The surface this binder covers is mostly greasy: exposed aromatic rings, with small alanines and a glycine between them, and only a few polar or charged groups. It belongs to a STAS/SEC14 domain-containing protein from Rhodospirillales. The binder is a small protein of 89 residues built from three helices. Every structure and every verdict on binding below is computed, not measured, so whether any of these designs really binds is unknown.

Target sequence: MLEIQPESRGDFLSVCAIGKLTDRDYRKFGPQLDRLVAEHGRVRALIDMTEFEGWTARAAWMDFILGIRHWNDFERCALIGDRSWERASAAAINALSESNIRFFTANQRREAWIWTHEKEAH

Starting design: DEEEEEAIYAFMGALAVLFDKLVAVRELRRRRRRGRASEEDDEEVARLAAEAIEALQEVIEFLREQGDDEGVEVAERMLSDLRSAVDDQ

In silico complex, binder last:
Amino acid sequence: MLEIQPESRGDFLSVCAIGKLTDRDYRKFGPQLDRLVAEHGRVRALIDMTEFEGWTARAAWMDFILGIRHWNDFERCALIGDRSWERASAAAINALSESNIRFFTANQRREAWIWTHEKEAH
Amino acid sequence: DEEEEEAIYAFMGALAVLFDKLVAVRELRRRRRRGRASEEDDEEVARLAAEAIEALQEVIEFLREQGDDEGVEVAERMLSDLRSAVDDQ
């Protein structure tokens, strides 16, 4: 399940990824992200993956398509998760290391929040 | 089943490589449209596109094995676009 959290407002999006993500989760979430980007241009995201249990192959494909669609639409994107899932996503994390995406542990949730709300100097 | 899990991890690895190369190509092409491209950028685009083609072929094979015809169609269009970019070299 991809659940948009009540903290979401303006250009800030808070999402929880819960359980095993499916293509249905992305078909539901994708249009919501499209609308937010259309309204605000670039968005700031905090994605809590602490209850994340993996992807189906279809969900991984849909996540990739959504990422390509929005490749330049994120000002900052914080991923929060336990280090145990990091090994399964190591190649994806390394591929994104130069982008506006940072990984945080559950103990660093406050730091992730702060980082997603920081304004870049012009 | 360990073999199936390994195939899924390999697929996700190929997606990560593909994403990285496609974003890099798109950023270099964006510089070209703004009149800031260099000859070194054009050579880099060709190299990145070739790497993306290799990753995309692995992705297509996996999507076919999964029976994801819609995914294959999308991925094959990407492959055609990348090959056109390389052939323009």

On the target, helix residues A57, A60, W61, F64, G67 and I68 form the heart of the site, flanked by A95 and L96 on another helix and by W55 and W71 in loops. Binder helix 1 lies across much of this surface, using F11, M12, L15, L18, F19, L22 and V23. Helices 2 and 3 add V59, F62, L63, V74, A75 and M78, most of them around W61. The starting design is the first reference. A mutant replaces it only when its predicted binding is better.

Q: Two substitutions go into helix 1 of the binder together: L to N at position 18 and E to R at position 27. What becomes of the predicted binding?

A: It is far weaker, and the reference stays. There, L18 packs on target F64, while E27 just grazes W71. For the mutant, the model finds no placement it can trust, so there are no new contacts to read. Polar N is probably a poor partner for the F64 ring, but the pair was tested together and the blame can't be assigned.

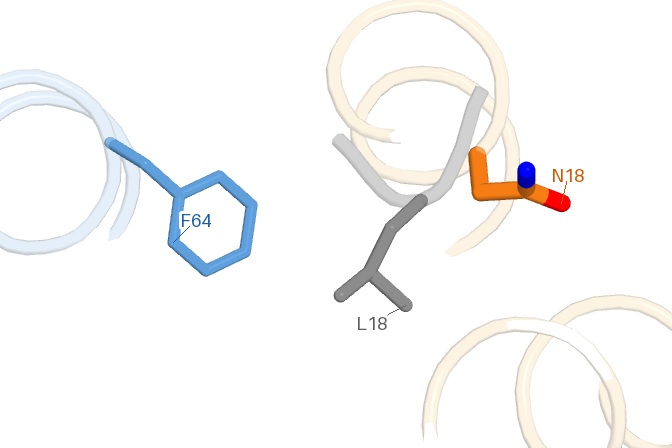
L to N at position 18, laid onto the earlier design's pose beside target F64, with the old side chain gray, the new one orange and the target blue. Only one of the repeated predictions is pictured each time, with dashes for its possible hydrogen bonds; some don't hold up in repeat predictions, and the text doesn't count them.

Q: Further along helix 1, a single substitution replaces R with L at position 26. Does losing the charge help or hurt?

A: This mutant is predicted to bind better, and it becomes the new reference. R26 hydrogen-bonds to the backbone of target I68 and packs on W71; L26 keeps only the packing on W71. An uncharged, greasy side chain seems to suit this spot beside the W71 ring well enough to outweigh the lost hydrogen bond.

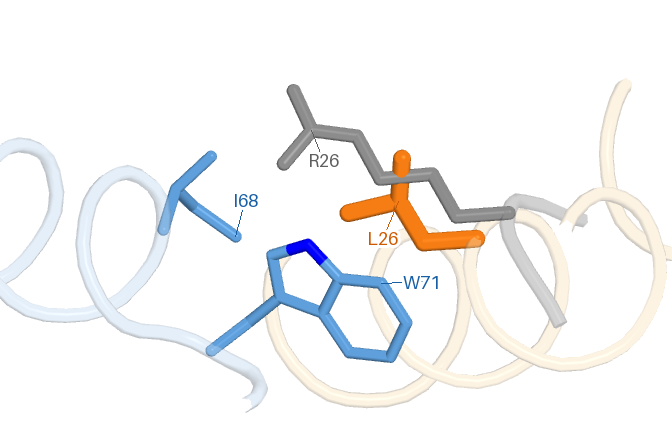
R to L at position 26, with target I68 and W71.

Q: With L26 now in the reference, the next mutant combines F to K at position 62 in helix 2 with D to H at position 68 in the loop that follows. What would you expect?

A: The pair is predicted to impair binding severely, so the reference is unchanged. F62 packs on target A57, and D68 forms a salt bridge with R58. The mutant has no dependable pose. Swapping acidic D for H removes the negative charge that pairs with R58, which may contribute, but the effect of K62 can't be separated from it.

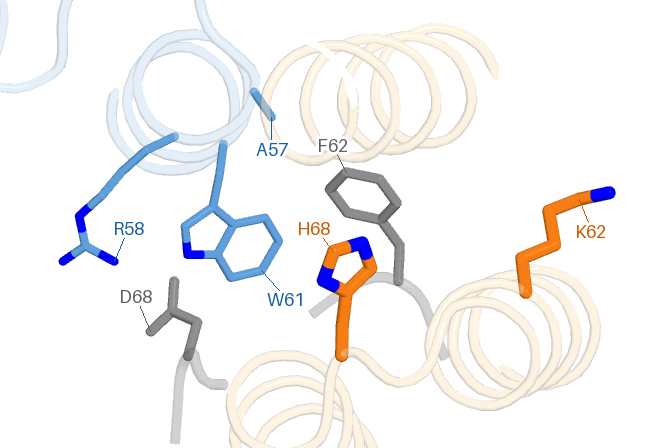
F to K at position 62 and D to H at position 68, laid onto the earlier design's pose near target A57, R58 and W61.

Q: Suppose two aromatic residues become aliphatic: F to L at position 19 in helix 1, and F to I at position 62 in helix 2. Can the interface spare the rings?

A: The mutant underperforms in silico by a wide margin, and the reference holds. F19 packs on target F64, G67 and I68, and F62 on A57. The model can't place the altered binder reliably. One inference is that L is too small to replace the ring of F19 across three target residues, though F62 changed as well.

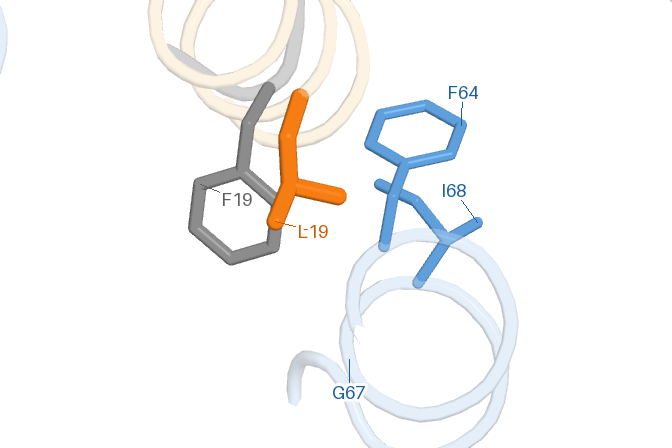
F to L at position 19, laid onto the earlier design's pose, with target F64, G67 and I68.

Q: Near the end of helix 1, E becomes P at position 27 and R becomes Q at position 30. How does this mutant compare?

A: Predicted binding is weaker, and neither substitution is kept. Target W71 is the shared neighbor here: P27 packs on it where E27 hardly touched it, and Q30 packs on it as R30 did. Binder V23, however, loses its own packing on W71. That loss may be part of the cost, but it can't be traced to one of the two changes.

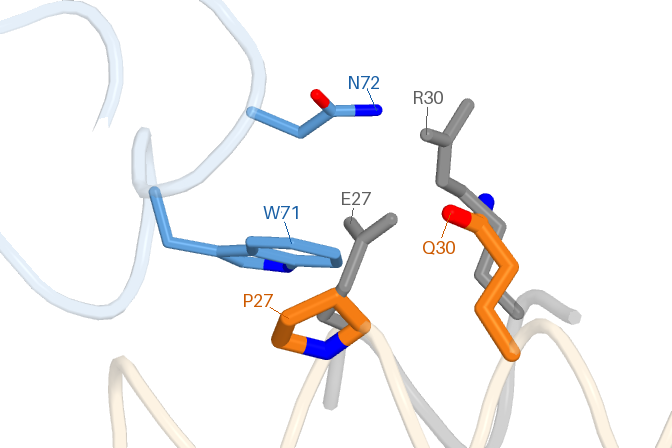
E to P at position 27 and R to Q at position 30, with target W71 and N72.

Q: Now L turns to T at position 63 in helix 2, and D to E at position 68 in the loop. Both new residues resemble the old ones in some way. Is that enough?

A: No, the mutant is expected to bind far worse, and the reference remains. L63 packs on target W61, whereas T63 only just reaches it. E68 keeps the salt bridge with R58 and packs on it too. Elsewhere, Q66 gains packing on A57 as F62 loses it. The smaller, more polar T beside W61 is the likelier weakness, but this is an inference from a paired test.

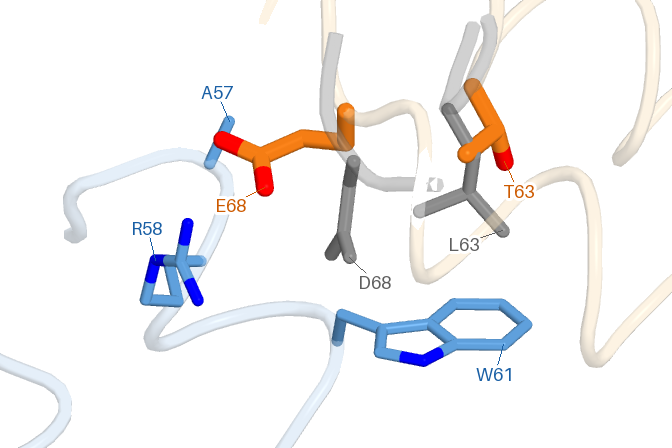
L to T at position 63 and D to E at position 68, with the old binder laid onto the new pose near target A57, R58 and W61.

Q: What if position 26 goes from L back to R, while E becomes S at position 58 in helix 2?

A: This is predicted to impair binding, so L26 stays in the reference. Both L26 and R26 pack on target W71, and position 58 has no steady target contact before or after. The result agrees with the earlier R to L comparison, where the uncharged side chain was favored, although the change at 58 isn't isolated.

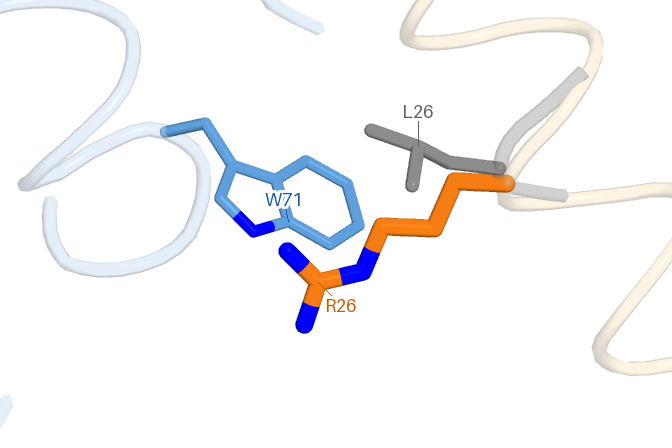
L to R at position 26, with the old binder laid onto the new pose beside target W71.

Q: Position 23 in helix 1 gets a slightly larger aliphatic residue, V to L, as the only change. Is more grease better?

A: Not here: the mutant is predicted to bind worse, and V23 is retained. Both V23 and L23 pack on target W71, so the contacts don't explain the drop. The extra bulk of L may fit less well, but that is only a guess.

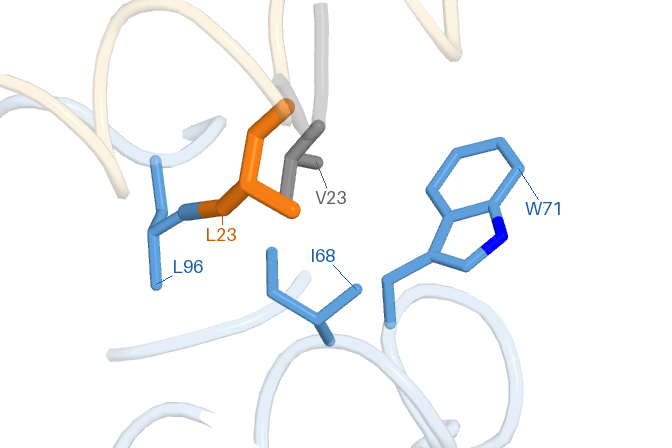
V to L at position 23, with target I68, W71 and L96.

Q: Another single substitution trims position 26 from L to A. Does a small greasy residue do the same job?

A: Predicted binding is weaker, and the reference keeps L26. A26 still packs on target W71, and Q66 gains packing on A57, so the list of contacts shows no loss. A is much smaller than L, and probably covers less of the W71 ring.

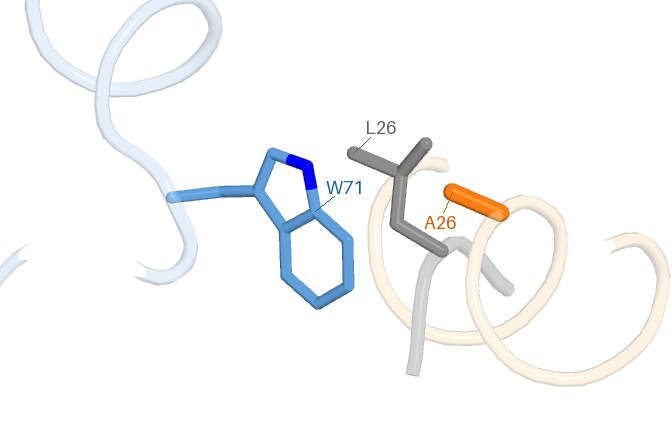
L to A at position 26 beside target W71.

Q: L and I have the same atoms in a different arrangement. What does L to I at position 18, in the middle of helix 1, do on its own?

A: It is expected to hurt, so L18 stays. Either residue packs on target F64, and the contacts offer no explanation. Size and polarity are nearly identical, which leaves the shape of the side chain as a possible cause.

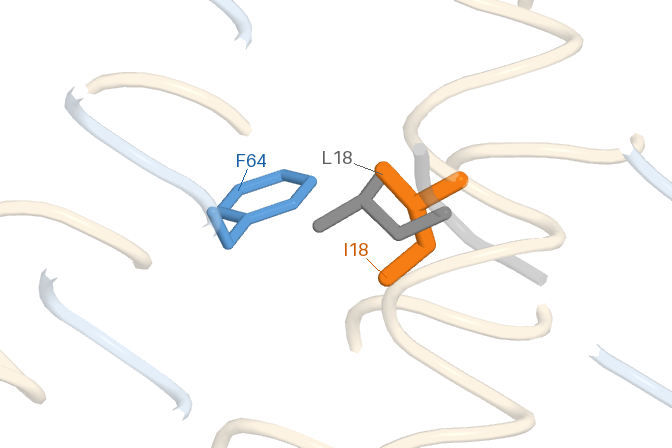
L to I at position 18 beside target F64.

Q: One mutant makes two gentle changes in helix 1: F to Y at position 19 and L to M at position 26. Which way does it go?

A: Neither way. Predicted binding is about the same, and the reference isn't replaced. Y19 keeps the packing on target F64, G67 and I68 and adds L96; M26 keeps W71 and adds I68. Y preserves the aromatic ring and M is still uncharged, which may be why the pair is tolerated. The added contacts bring no predicted gain.

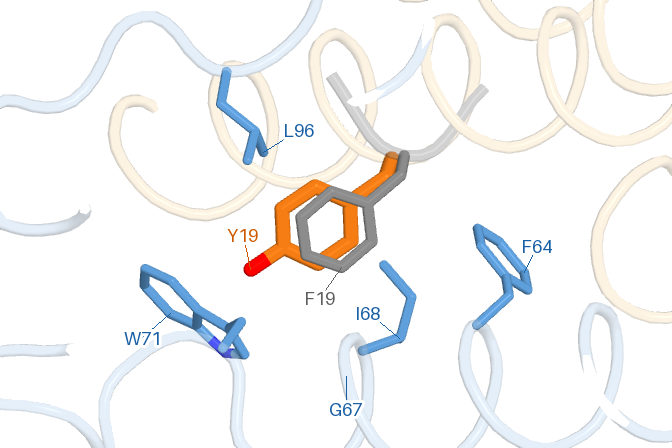
F to Y at position 19, with target F64, G67, I68, W71 and L96.

Q: Next come L to Y at position 15 in helix 1 and M to L at position 78 in helix 3. Is there room for the larger ring?

A: The mutant is predicted to bind far worse, and the reference stands. L15 packs on target A60, W61 and F64, and M78 also packs on F64. No believable pose emerges with both changes in place. Y may be too bulky for the space L15 fills, though the pair alone can't prove it.

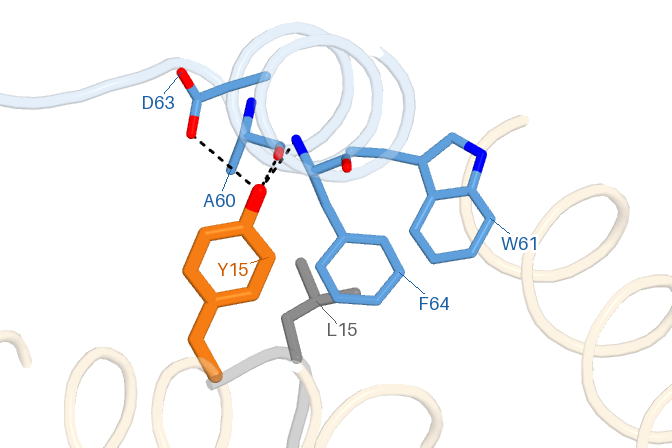
L to Y at position 15, with target A60, W61, D63 and F64.

Q: Helix 1 now trades characters at two positions: greasy F becomes acidic E at position 11, and acidic D becomes greasy F at position 20. What follows?

A: Predicted binding collapses, and both original residues are kept. F11 packs on target A57 and W61, and D20 on A95. The model has no convincing arrangement for the mutant. A negative charge at 11 is likely to be unwelcome against such nonpolar neighbors, but the role of F20 remains unresolved.

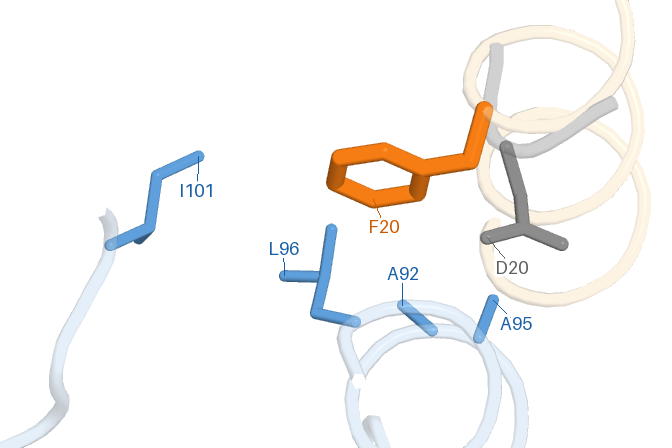
D to F at position 20, laid onto the earlier design's pose, with target A92, A95, L96 and I101.

Q: Position 62 in helix 2 changes from F to I again, this time together with G to I at position 71 in helix 3. Does the new partner matter?

A: The mutant comes out level with the reference, which is therefore kept. I62 loses steady contact with the target, where F62 packed on A57. I71 packs on R58 and W61, while G71 scarcely met W61. Binder I8 gains W55 and Q66 gains A57, but F11 loses W61. These gains and losses may offset each other.

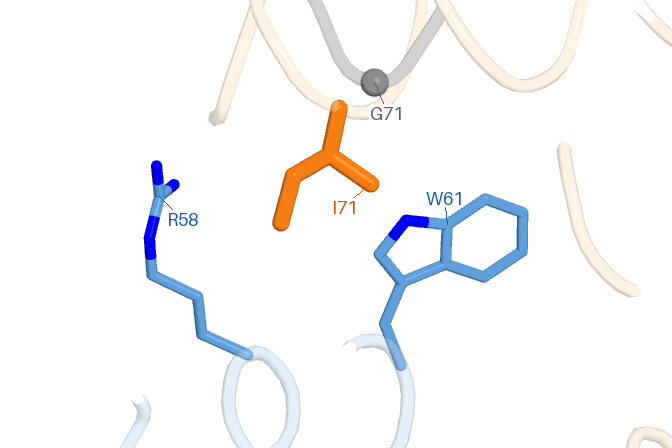
G to I at position 71, with target R58 and W61.

Q: At opposite ends of the helix 1 contact surface, M becomes F at position 12 and E becomes K at position 27. How does this pair fare?

A: It outperforms the reference in silico and takes its place, so F12 and K27 join L26. F12 packs on target W55 and A60, just as M12 did, but now with an aromatic ring. K27 packs on W71, which E27 had hardly met. Binder R30 gains a hydrogen bond to N72, and F11 loses its packing on W61. The fuller contact around W71 and N72 may help, but neither substitution can claim the credit alone.

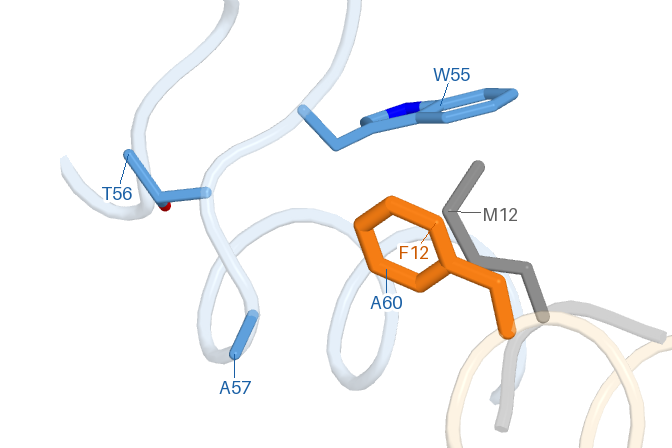
M to F at position 12, with target W55, T56, A57 and A60.

Q: On the new reference, L becomes F at position 63 in helix 2 and G becomes T at position 71 in helix 3. What do a ring and a small polar group do here?

A: Together they are predicted to improve binding, and both enter the reference. L63 touches only target W61, whereas F63 packs on A57, R58 and W61. G71 barely reached W61; T71 packs on it and hydrogen-bonds to R58. Binder L56 and M78 gain packing on W61, K27 gains a hydrogen bond to the backbone of A95, and V74 loses W61. The larger aromatic surface of F63 plausibly contributes, but T71 arrived with it.

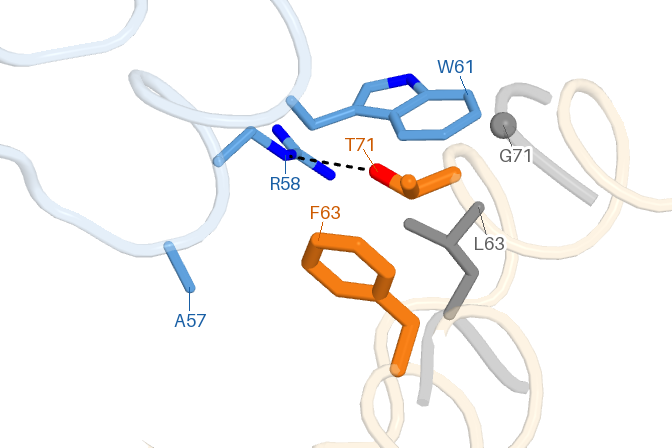
L to F at position 63 and G to T at position 71, with target A57, R58 and W61.

Q: M to L at position 78 in helix 3 now returns as a lone substitution. What does it do by itself?

A: Very little: predicted binding is essentially unchanged, and the reference keeps M78. M78 packs on target W61 and F64, while L78 keeps only F64. Meanwhile V23 gains A95 and L26 gains I68, which may compensate. This also makes L78 a less likely culprit in the earlier mutant that paired it with Y15, although the reference has changed since then.

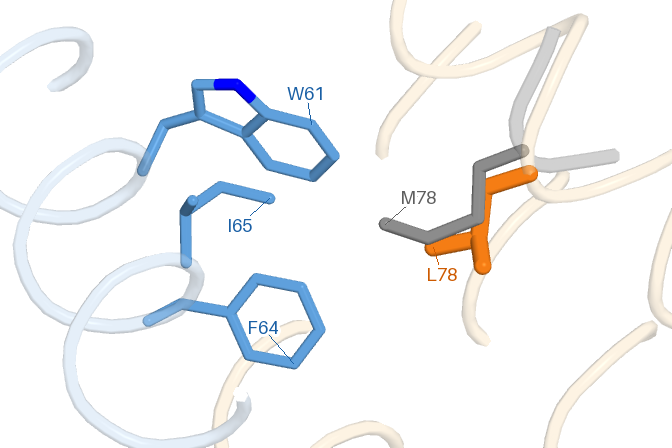
M to L at position 78, with target W61, F64 and I65.

Q: Helix 1 changes at two greasy positions, L to A at position 15 and L to I at position 26. Both stay nonpolar, so is the interface safe?

A: The prediction says otherwise: binding is far weaker, and the reference is untouched. L15 packs on target A60, W61 and F64, and L26 on W71. The mutant has no pose worth reading. A is probably too small to fill the place of L15, but I26 could also contribute.

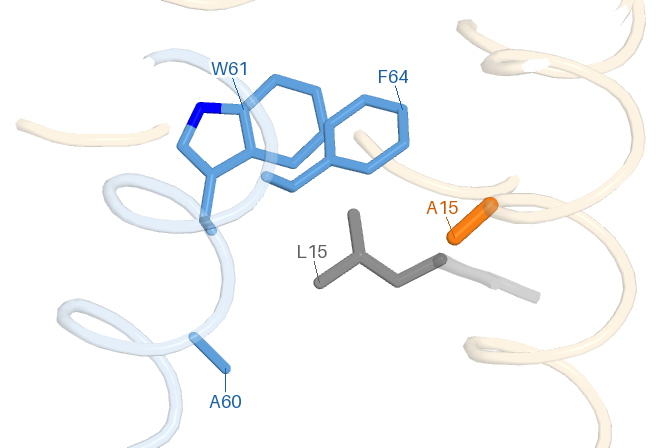
L to A at position 15, with target A60, W61 and F64.

Q: Finally for helix 1, L becomes Y at position 22 and L becomes K at position 26. Can larger, more polar side chains serve here?

A: This mutant is predicted to bind worse than the reference, which stays as it is. L22 packs on target F64 and I68, but Y22 keeps only I68. K26 holds on to W71 and adds I68. The charge on K may be out of place at 26, as it seemed to be with R, yet the change at 22 may matter as much.

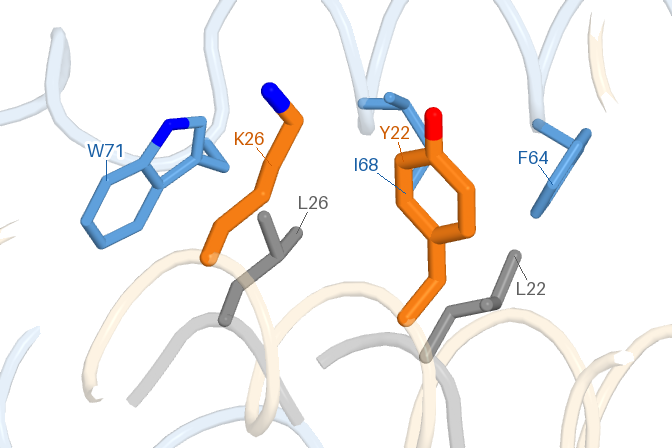
L to Y at position 22 and L to K at position 26, with target F64, I68 and W71.

The best design overall is therefore the last reference, which carries F12, L26, K27, F63 and T71. Its predicted binding is far stronger than that of the starting design, and its modelled interface is confident.

Final design: DEEEEEAIYAFFGALAVLFDKLVAVLKLRRRRRRGRASEEDDEEVARLAAEAIEALQEVIEFFREQGDDETVEVAERMLSDLRSAVDDQ

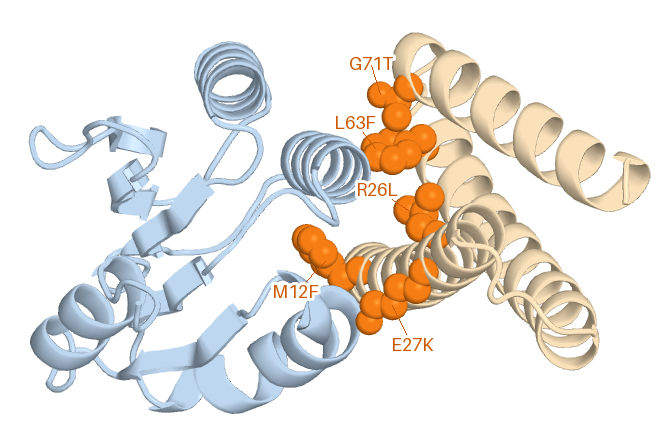
The whole final complex, with the target pale blue, the binder pale orange and the side chains that differ from the start shown as orange spheres.

Q: What, then, does this target want from a binder?

A: The predictions favor a greasy helix 1 closely matched to the target's aromatic surface. L18 against F64 and V23 near W71 and L96 each do better than the close relative tried alone. Position 26 favors a mid-sized, uncharged chain against W71: L beats both R and A in single changes, and M is tolerated alongside Y19. L15, set among A60, W61 and F64, looks sensitive to size in both directions, though Y and A were each tested with a partner. Position 19 appears to want an aromatic ring, since Y is tolerated and L appears only in a failed pair.

Around W61 and R58, the favored combination is F63 with T71, supported by acidic D68 and E70, which form salt bridges with R58. At the edges, F12 on W55 and A60 and K27 near W71 and A95 are favored as a pair, with R30 bonded to N72. What each member of these pairs adds is still unknown.

The predictions advise against placing polar or charged groups in the greasy center, as in the failed mutants with N18, E11 or K62, and against removing the acid that faces R58. Each of those warnings comes from a paired test, so it is a sensible default and not a settled rule. Contacts alone are also an incomplete guide, because several substitutions kept theirs and were still predicted to bind worse.